# Reviewing a nanobody against a Flavobacterium NTF2-family protein

The target is a nuclear transport factor 2 family protein from Flavobacterium, possibly a single domain of it.

Target sequence: MKSSDTKESSIRAVLTNYFNGIYNGDVPLLQSVFYSQAIIGFDLSGETHFKTLNQYLEGVKNRKSPKELGEEFKMKIISLEIINNTAMAKVQVPIFEYDYYDFLSLIVVDGKWVISNKLASKVN

Starting nanobody: QVQLQESGGGLVQAGGSLRLSCAASGSIEDIELQTWYRQAPGKQREWVATMGRSGRTKYASSVEGRFTLSRDNAKNTVYLQMNSLKPEDTAVYYCNLETMLLDYWGQGTQVTVSS

Computed backbone of the complex, before any changes:
Amino acid sequence: MKSSDTKESSIRAVLTNYFNGIYNGDVPLLQSVFYSQAIIGFDLSGETHFKTLNQYLEGVKNRKSPKELGEEFKMKIISLEIINNTAMAKVQVPIFEYDYYDFLSLIVVDGKWVISNKLASKVN
Amino acid sequence: QVQLQESGGGLVQAGGSLRLSCAASGSIEDIELQTWYRQAPGKQREWVATMGRSGRTKYASSVEGRFTLSRDNAKNTVYLQMNSLKPEDTAVYYCNLETMLLDYWGQGTQVTVSS
């Protein structure tokens, strides 16, 4: 088993948990994939906004999830690049009738891959 | 800063109707969800109905067929038409508006349905 194959499968598992966390509104799962001090940024209509992880998770907690609203799961990984113990992922997260794209930075912390940075924007 | 103002609550006999309004004080971009919740004394807040970006609606089973969401984008207002009201619909009704960045809550309006 090659080191890069193991890293890729570990990162893909983290991204799958990220998608399921969002889709199901599963706050503990979603929290588990983030570094506790992750930077979460949004480009909304040309303005930059930032949230702490706790602020982001509170929003997820307080809304009906895509699953509860009967939305189809359409989240996917567009690209993934790995350099040693760092990675970048571009993912698509279509929810609430918006077409969101996220740039996710990942790093190893205490032997586990975690998302250290999320930058999200909508296309439509 | 945007604020939500509910109105239209009150006392009504069982079988009656009320229309709740939720007016936003300004324009809000990138609205994801517009939702009504209700809370009776001593109970947990209950989801009632949600409207998505396109105007698609989903209702709790306890109110489906009796309640209807609509909106007037020119007035930044969402309406909850409540027909065939029952005593178990008695609660404080809250409107909620979600964007990717922020969620907004109204103060609530009391609905009381007498038998």

The site spans strands carrying Phe42, Leu44, His49, Lys51, Tyr98, Tyr100 and Lys122, loops carrying Ser45, Arg63, Phe96 and Glu97, and helical Leu69. All structures and outcomes here come from computation, with no affinity measured.

Numbering is sequential along each chain, rather than by an antibody scheme. Substituted residues always belong to the binder, and the partners they contact belong to the target. Each design is compared with its parent, the best design so far.

## Design 1: Arg53 to Glu, Leu101 to Trp

Arg53 in CDR2 hydrogen-bonds to target Glu97 and rests against Tyr98. Leu101 in CDR3 lies against His49, its backbone bonded to Lys51. With these substitutions in place, the binder is predicted to underperform the parent badly. No reliable pose emerges. An acid facing Glu97 may be repelled, or tryptophan may be too bulky.

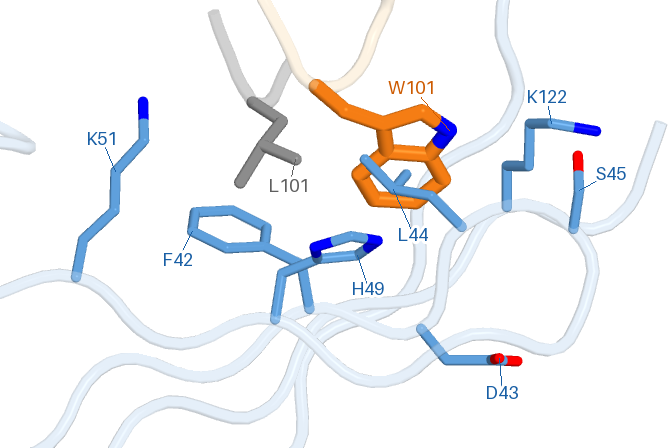
Leu101 to Trp overlaid on the parent's pose near target His49 and Lys51, with the old side chain gray, the new orange and target residues blue. In every panel, a dashed line is a polar contact in that particular model; only those that persist from model to model count as bonds in the text.

## Design 2: Ile31 to Arg, Glu98 to Ile

Ile31 in CDR1 bonds through its backbone to target Tyr98, while the binder's Glu98 in CDR3 leans on Arg63. The predicted call is worse. Ile98 keeps the Arg63 contact, but Arg31 only grazes Tyr98 and binder Glu29 loses its bond to Ser45, suggesting that CDR1 is unsettled.

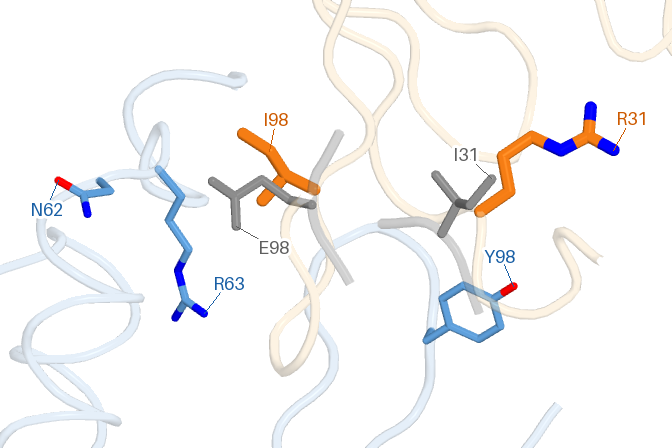
Glu98 to Ile and Ile31 to Arg, with target Arg63 and Tyr98.

## Design 3: Glu29 to Pro, Ile31 to Val, Leu101 to Arg

Glu29 hydrogen-bonds to target Ser45, Ile31 to Tyr98, and Leu101 to Lys51. These substitutions produce much weaker predicted binding. The model cannot place the binder with confidence. Proline may distort CDR1, though its effect is not isolated.

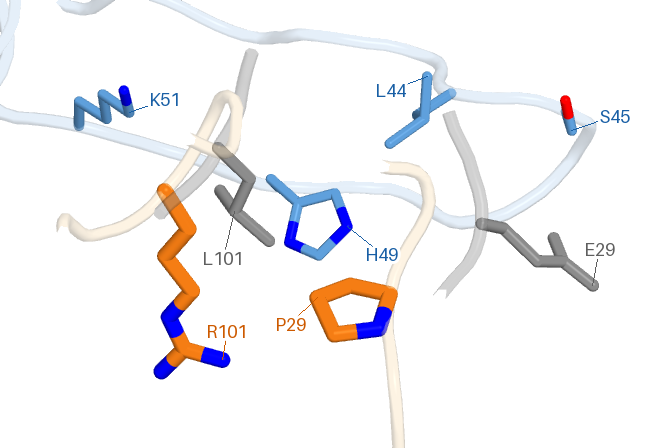
Leu101 to Arg and Glu29 to Pro, with target Ser45, His49 and Lys51.

## Design 4: Glu32 to Leu, Glu98 to Gln, Leu101 to Ala

Glu32 sits against target Phe96 and Tyr98 and hydrogen-bonds to Tyr100. Glu98 touches Arg63, and Leu101 touches His49 and Lys51. The combination is roughly binding-neutral in the prediction, and the parent stays. Leu32 contacts the same aromatics without the hydrogen bond, Gln98 adds a bond to the Asn62 backbone, and Ala101 keeps leucine's partners. Gains and losses may cancel.

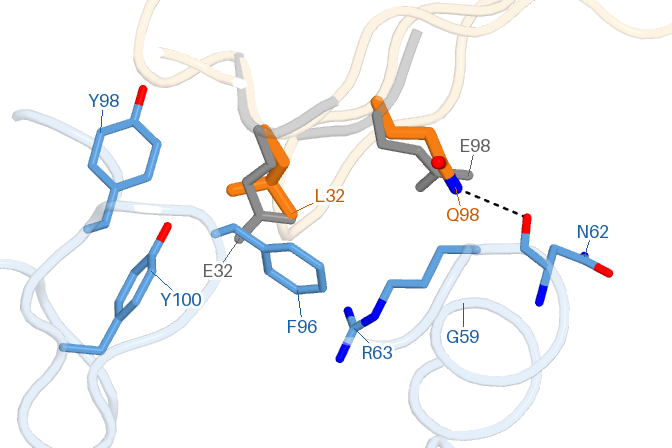
Glu32 to Leu and Glu98 to Gln, with target Asn62, Arg63, Phe96, Tyr98 and Tyr100.

## Design 5: Glu32 to Lys, Arg53 to Gln

Glu32 bonds to target Tyr100, and Arg53 to Glu97. With both replaced, predicted affinity falls sharply, and no dependable pose remains. Lysine may be unwelcome near target Lys122, and glutamine lacks the charge that complements Glu97.

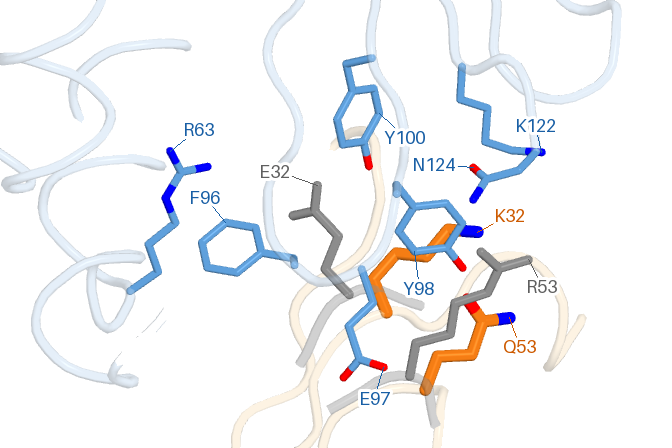
Glu32 to Lys and Arg53 to Gln overlaid on the parent's pose, near target Glu97, Tyr100 and Lys122.

## Design 6: Met100 to Arg, Leu101 to Arg

The binder's Met100 nestles among target Phe42, Leu44, Tyr100 and Ala120, while Leu101 covers His49. With paired arginines in place, the binder is expected to fall far short of the parent. Its placement becomes uncertain, plausibly because Arg100 brings a charge into a hydrophobic patch.

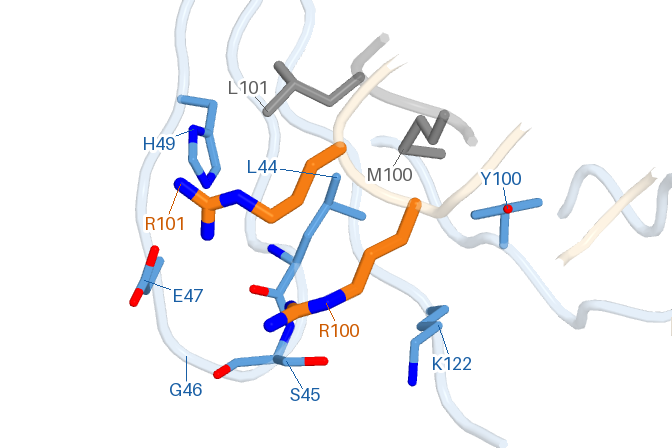
Met100 to Arg and Leu101 to Arg overlaid on the parent's pose, near target Leu44, His49 and Tyr100.

## Design 7: Ile31 to Met, Thr50 to Ile, Ser54 to Arg

Ile31 bonds to target Tyr98. In CDR2, Thr50 touches Leu69, and Ser54 bonds to Glu97 through both backbone and side chain. The computed call is far worse. No convincing complex forms. Arginine may not fit where the small serine does, but any of the substitutions could contribute.

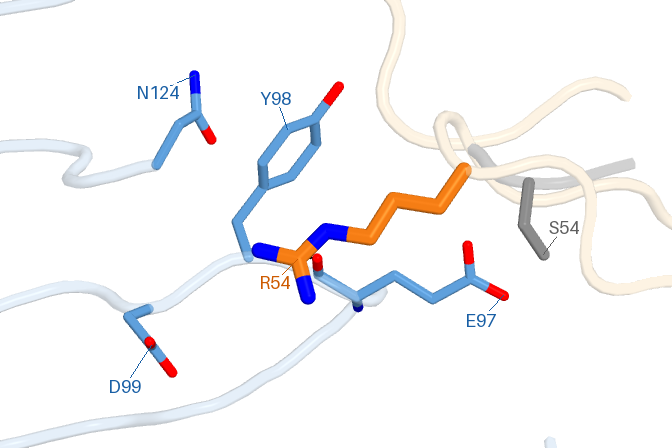
Ser54 to Arg, with target Glu97 and Tyr98.

## Design 8: Ile31 to Val, Gly52 to Leu, Leu101 to Arg

Ile31 bonds to target Tyr98, Gly52 in CDR2 scarcely reaches Glu97, and Leu101 contacts His49 and Lys51. The substitutions produce tighter predicted binding, and all carry forward into a new parent.

Val31 keeps the backbone bond. Leu52 packs against Glu71, Phe96 and Glu97, apparently filling space that glycine leaves empty. Arg101 lies along Leu44 and His49 and forms a salt bridge with Glu47. Val31 and Arg101 also appear in design 3, so the different outcome points to Pro29 hurting there, Leu52 helping here, or both.

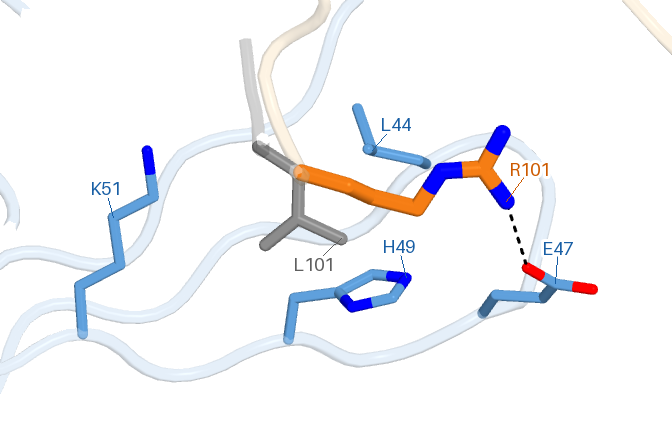
Leu101 to Arg, with target Leu44, Glu47, His49 and Lys51.

## Design 9: Glu29 to Gln, Asp30 to Ser

Glu29 now bonds through its backbone to target Tyr98. Asp30 touches Leu44, hydrogen-bonds to Ser45 and forms a salt bridge with Lys122. The pair is a large predicted loss for binding. Gln29 merely brushes Ser45 and Tyr98, and Ser30 offers only a backbone bond to Lys122. Removing the acids probably loosens CDR1.

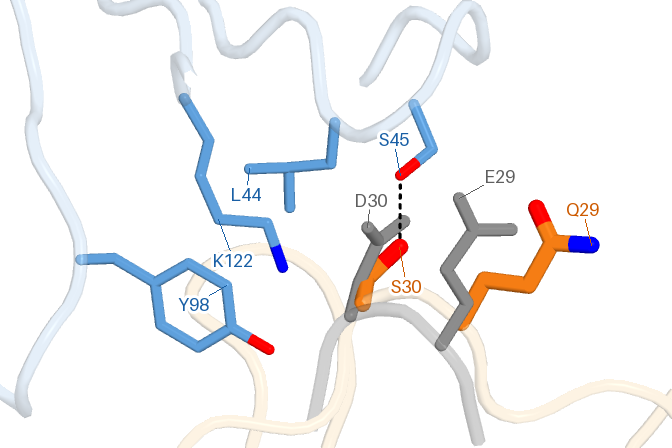
Asp30 to Ser and Glu29 to Gln, with target Ser45, Tyr98 and Lys122.

## Design 10: Asp30 to Phe, Arg53 to Ile

Asp30 pairs with target Lys122, and Arg53 bonds to Glu97. With these substitutions, modelled affinity falls. Phe30 rests on Leu44 and Ser45, and Ile53 on Tyr98, but that packing seems a poor exchange for the lost polar bonds. Binder Glu29 also ends up near the like-charged target Glu47.

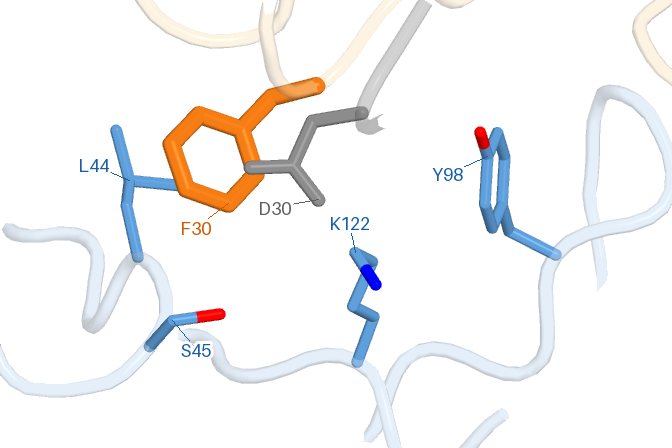
Asp30 to Phe, with target Leu44, Ser45 and Lys122.

## Design 11: Asp30 to Glu, Thr50 to Val

Asp30 engages target Ser45 and Lys122, while Thr50 touches Leu69. With these conservative substitutions, the binder is predicted to underperform the parent. Glu30 keeps the salt bridge and Ser45 bond, but Val50 hardly meets Leu69. Binder Glu29 loses Tyr98 and Leu52 loses Glu71, so the loops may have shifted.

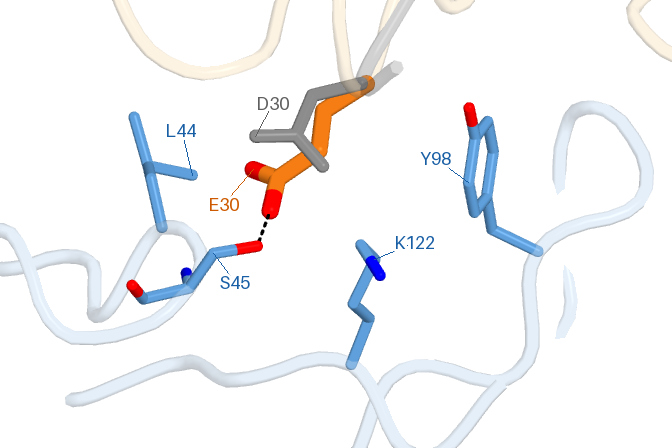
Asp30 to Glu, with target Leu44, Ser45 and Lys122.

## Design 12: Asp30 to Ser, Val31 to Leu, Arg53 to Leu

These residues bond to target Lys122, Tyr98 and Glu97, respectively. The predicted call is far worse. The pose is unresolved, perhaps because CDR1 and CDR2 each lose a charged anchor.

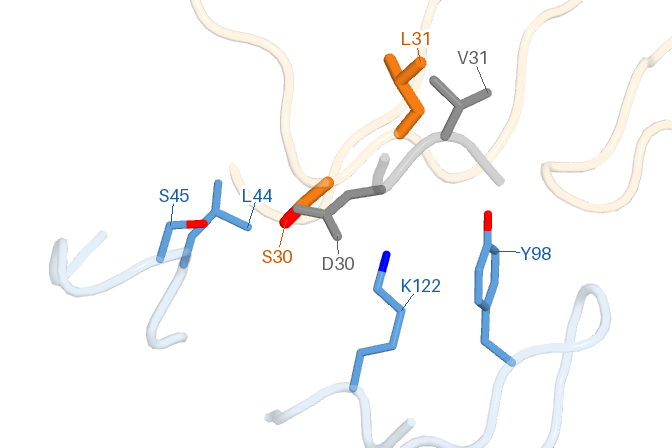
Asp30 to Ser and Val31 to Leu, with target Ser45, Tyr98 and Lys122.

## Design 13: Ser54 to Val, Arg101 to Tyr

Ser54 hydrogen-bonds to target Glu97, and Arg101 pairs with Glu47. The substitutions produce much weaker modelled binding. Tyr101 spreads over Phe42, Leu44, His49 and Lys51, and Val54 keeps its backbone bond. The extra packing apparently cannot replace the salt bridge and serine's hydroxyl.

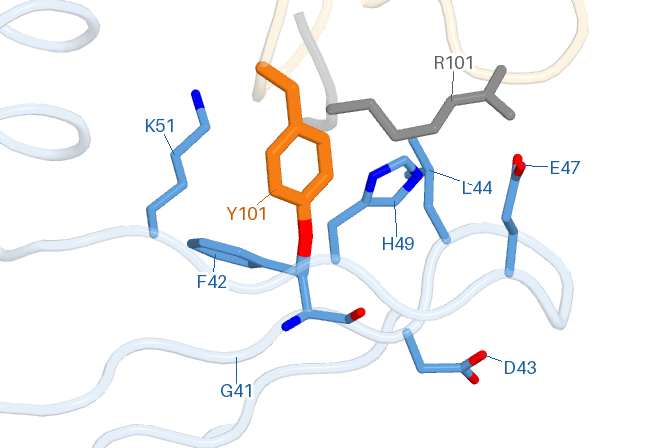
Arg101 to Tyr, with target Phe42, Leu44, Glu47, His49 and Lys51.

## Design 14: Glu32 to Asp, Arg53 to Lys

Glu32 contacts target Phe96, Tyr98 and Tyr100, while Arg53 bonds to Glu97. This charge-preserving pair is a large predicted loss. Asp32 keeps Phe96 and Tyr100 and gains a salt bridge to Lys122, but leaves Tyr98. Lys53 holds Glu97 only through its own backbone. Side-chain reach and shape seem to matter beyond charge.

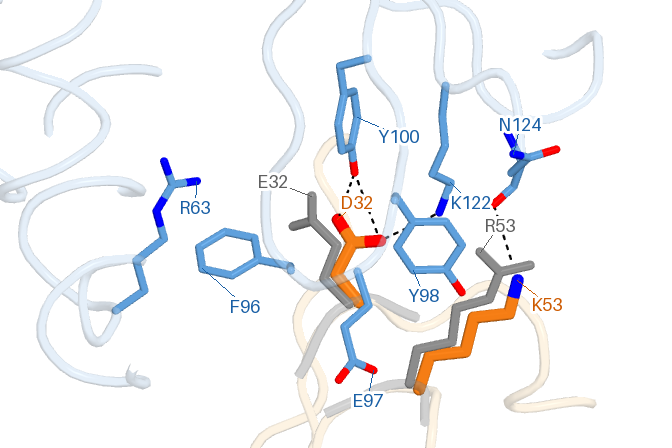
Glu32 to Asp and Arg53 to Lys, with target Phe96, Glu97, Tyr98, Tyr100 and Lys122.

## Design 15: Leu33 to Phe, Arg53 to Ile

Leu33 in CDR1 sits against target Leu69 and Phe96, and Arg53 bonds to Glu97. With both changed, expected affinity drops steeply, leaving no trustworthy pose. Ile53 still docks in design 10, so crowding by Phe33 may add to the damage.

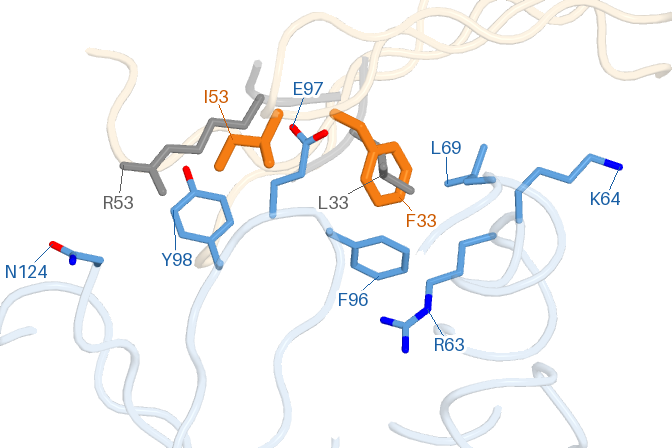
Arg53 to Ile and Leu33 to Phe overlaid on the parent's pose, near target Leu69, Phe96 and Glu97.

## Design 16: Leu52 to Ile, Lys58 to Leu

Leu52 contacts target Glu71, Phe96 and Glu97, while Lys58 in CDR2 lies on Leu69. With these substitutions, the binder is computed to trail the parent by a wide margin. The model settles on no pose. Isoleucine's branch near the backbone may fit poorly, but Leu58 could also be responsible.

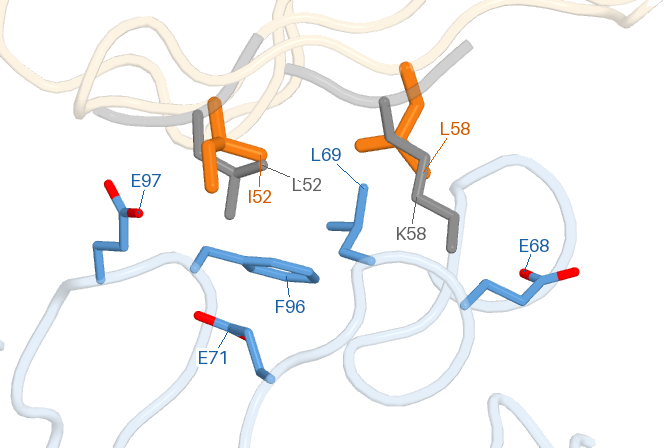
Leu52 to Ile and Lys58 to Leu, with target Leu69, Glu71, Phe96 and Glu97.

## Design 17: Lys58 to Val, Leu102 to Asp

Lys58 touches target Leu69, while Leu102 in CDR3 has no consistent partner. The predicted call is better, and both substitutions enter the new parent. Val58 still meets Leu69, and Asp102 makes no lasting contact. A compact nonpolar residue may suit Leu69, but the contacts do not explain the gain.

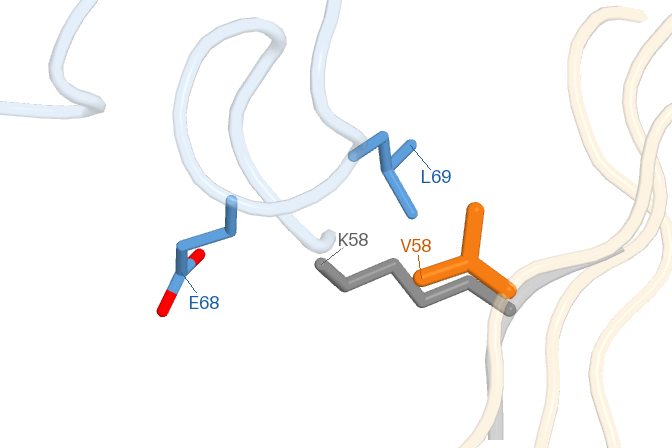
Lys58 to Val, with target Glu68 and Leu69.

## Design 18: Ser54 to Ala, Arg56 to Tyr

Ser54 hydrogen-bonds to target Glu97. In this parent, Arg56 in CDR2 forms a salt bridge with Glu97 and bonds to the Leu69 backbone. The substitutions produce far weaker predicted binding. Ala54 retains only its backbone bond, and Tyr56 skims both partners, probably leaving Glu97 poorly held.

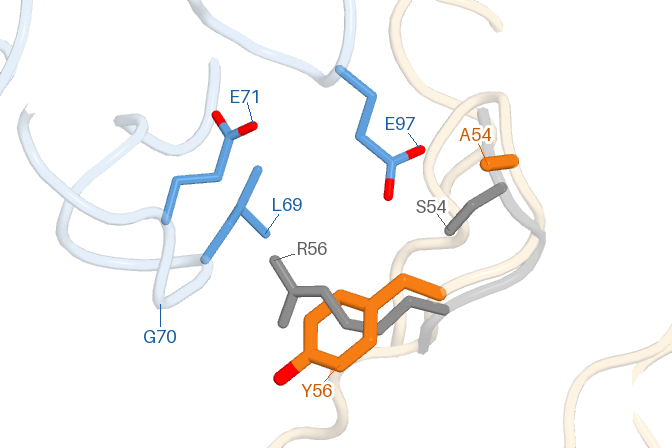
Arg56 to Tyr and Ser54 to Ala, with target Leu69 and Glu97.

## Design 19: Arg53 to Phe, Ser54 to Val

Both original residues hydrogen-bond to target Glu97. The pair is a predicted loss for binding. Phe53 rests on Tyr98 and Val54 on Glu97, without those bonds, and binder Asp30 loses its bond to Ser45. Nonpolar contact again seems an inadequate replacement.

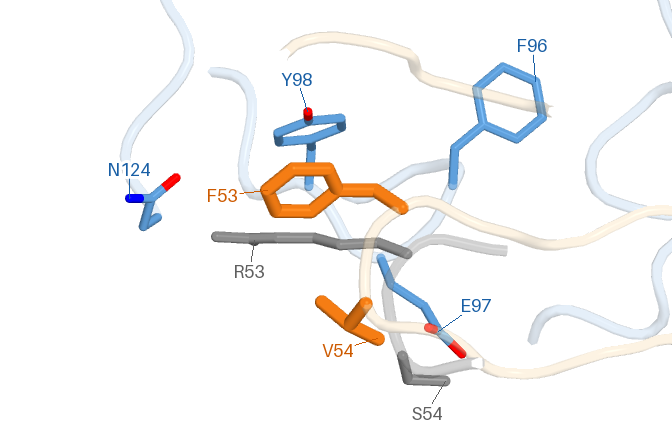
Arg53 to Phe and Ser54 to Val, with target Glu97 and Tyr98.

## The final design and what the target favors

Design 17 is the best overall, with a confidently modelled interface and far better predicted binding than the start. It carries Ile31 to Val, Gly52 to Leu, Lys58 to Val, Leu101 to Arg and Leu102 to Asp.

Final sequence: QVQLQESGGGLVQAGGSLRLSCAASGSIEDVELQTWYRQAPGKQREWVATMLRSGRTVYASSVEGRFTLSRDNAKNTVYLQMNSLKPEDTAVYYCNLETMRDDYWGQGTQVTVSS

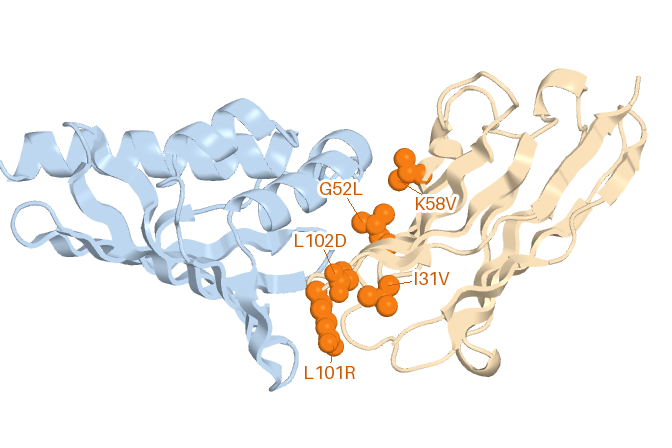
The final complex, with the target pale blue, the binder pale orange and side chains differing from the start as orange spheres.

Because substitutions come in groups, single-position preferences are inferences. The predictions favor polar partners for the target's charges: binder Arg53, Ser54 and Arg56 around Glu97, Asp30 at Lys122 and Ser45, and Arg101 at Glu47. Binder Glu32 reaches across the aromatic Phe96, Tyr98 and Tyr100, although leucine there is tolerated in one combination.

Between these anchors, the predictions favor moderately sized, uncharged side chains: binder Met100 against Phe42, Leu44 and Tyr100, Leu33 and Leu52 against Phe96, and Thr50 and Val58 against Leu69. Val31 supports a backbone bond to target Tyr98.

They disfavor trading the anchors for hydrophobic bulk, placing positive charge at binder positions 32 or 100, and assuming that conservative swaps are safe. Every design that replaces Arg53 or Ser54 is predicted to bind less well than its parent, making the contacts with target Glu97 the first to preserve.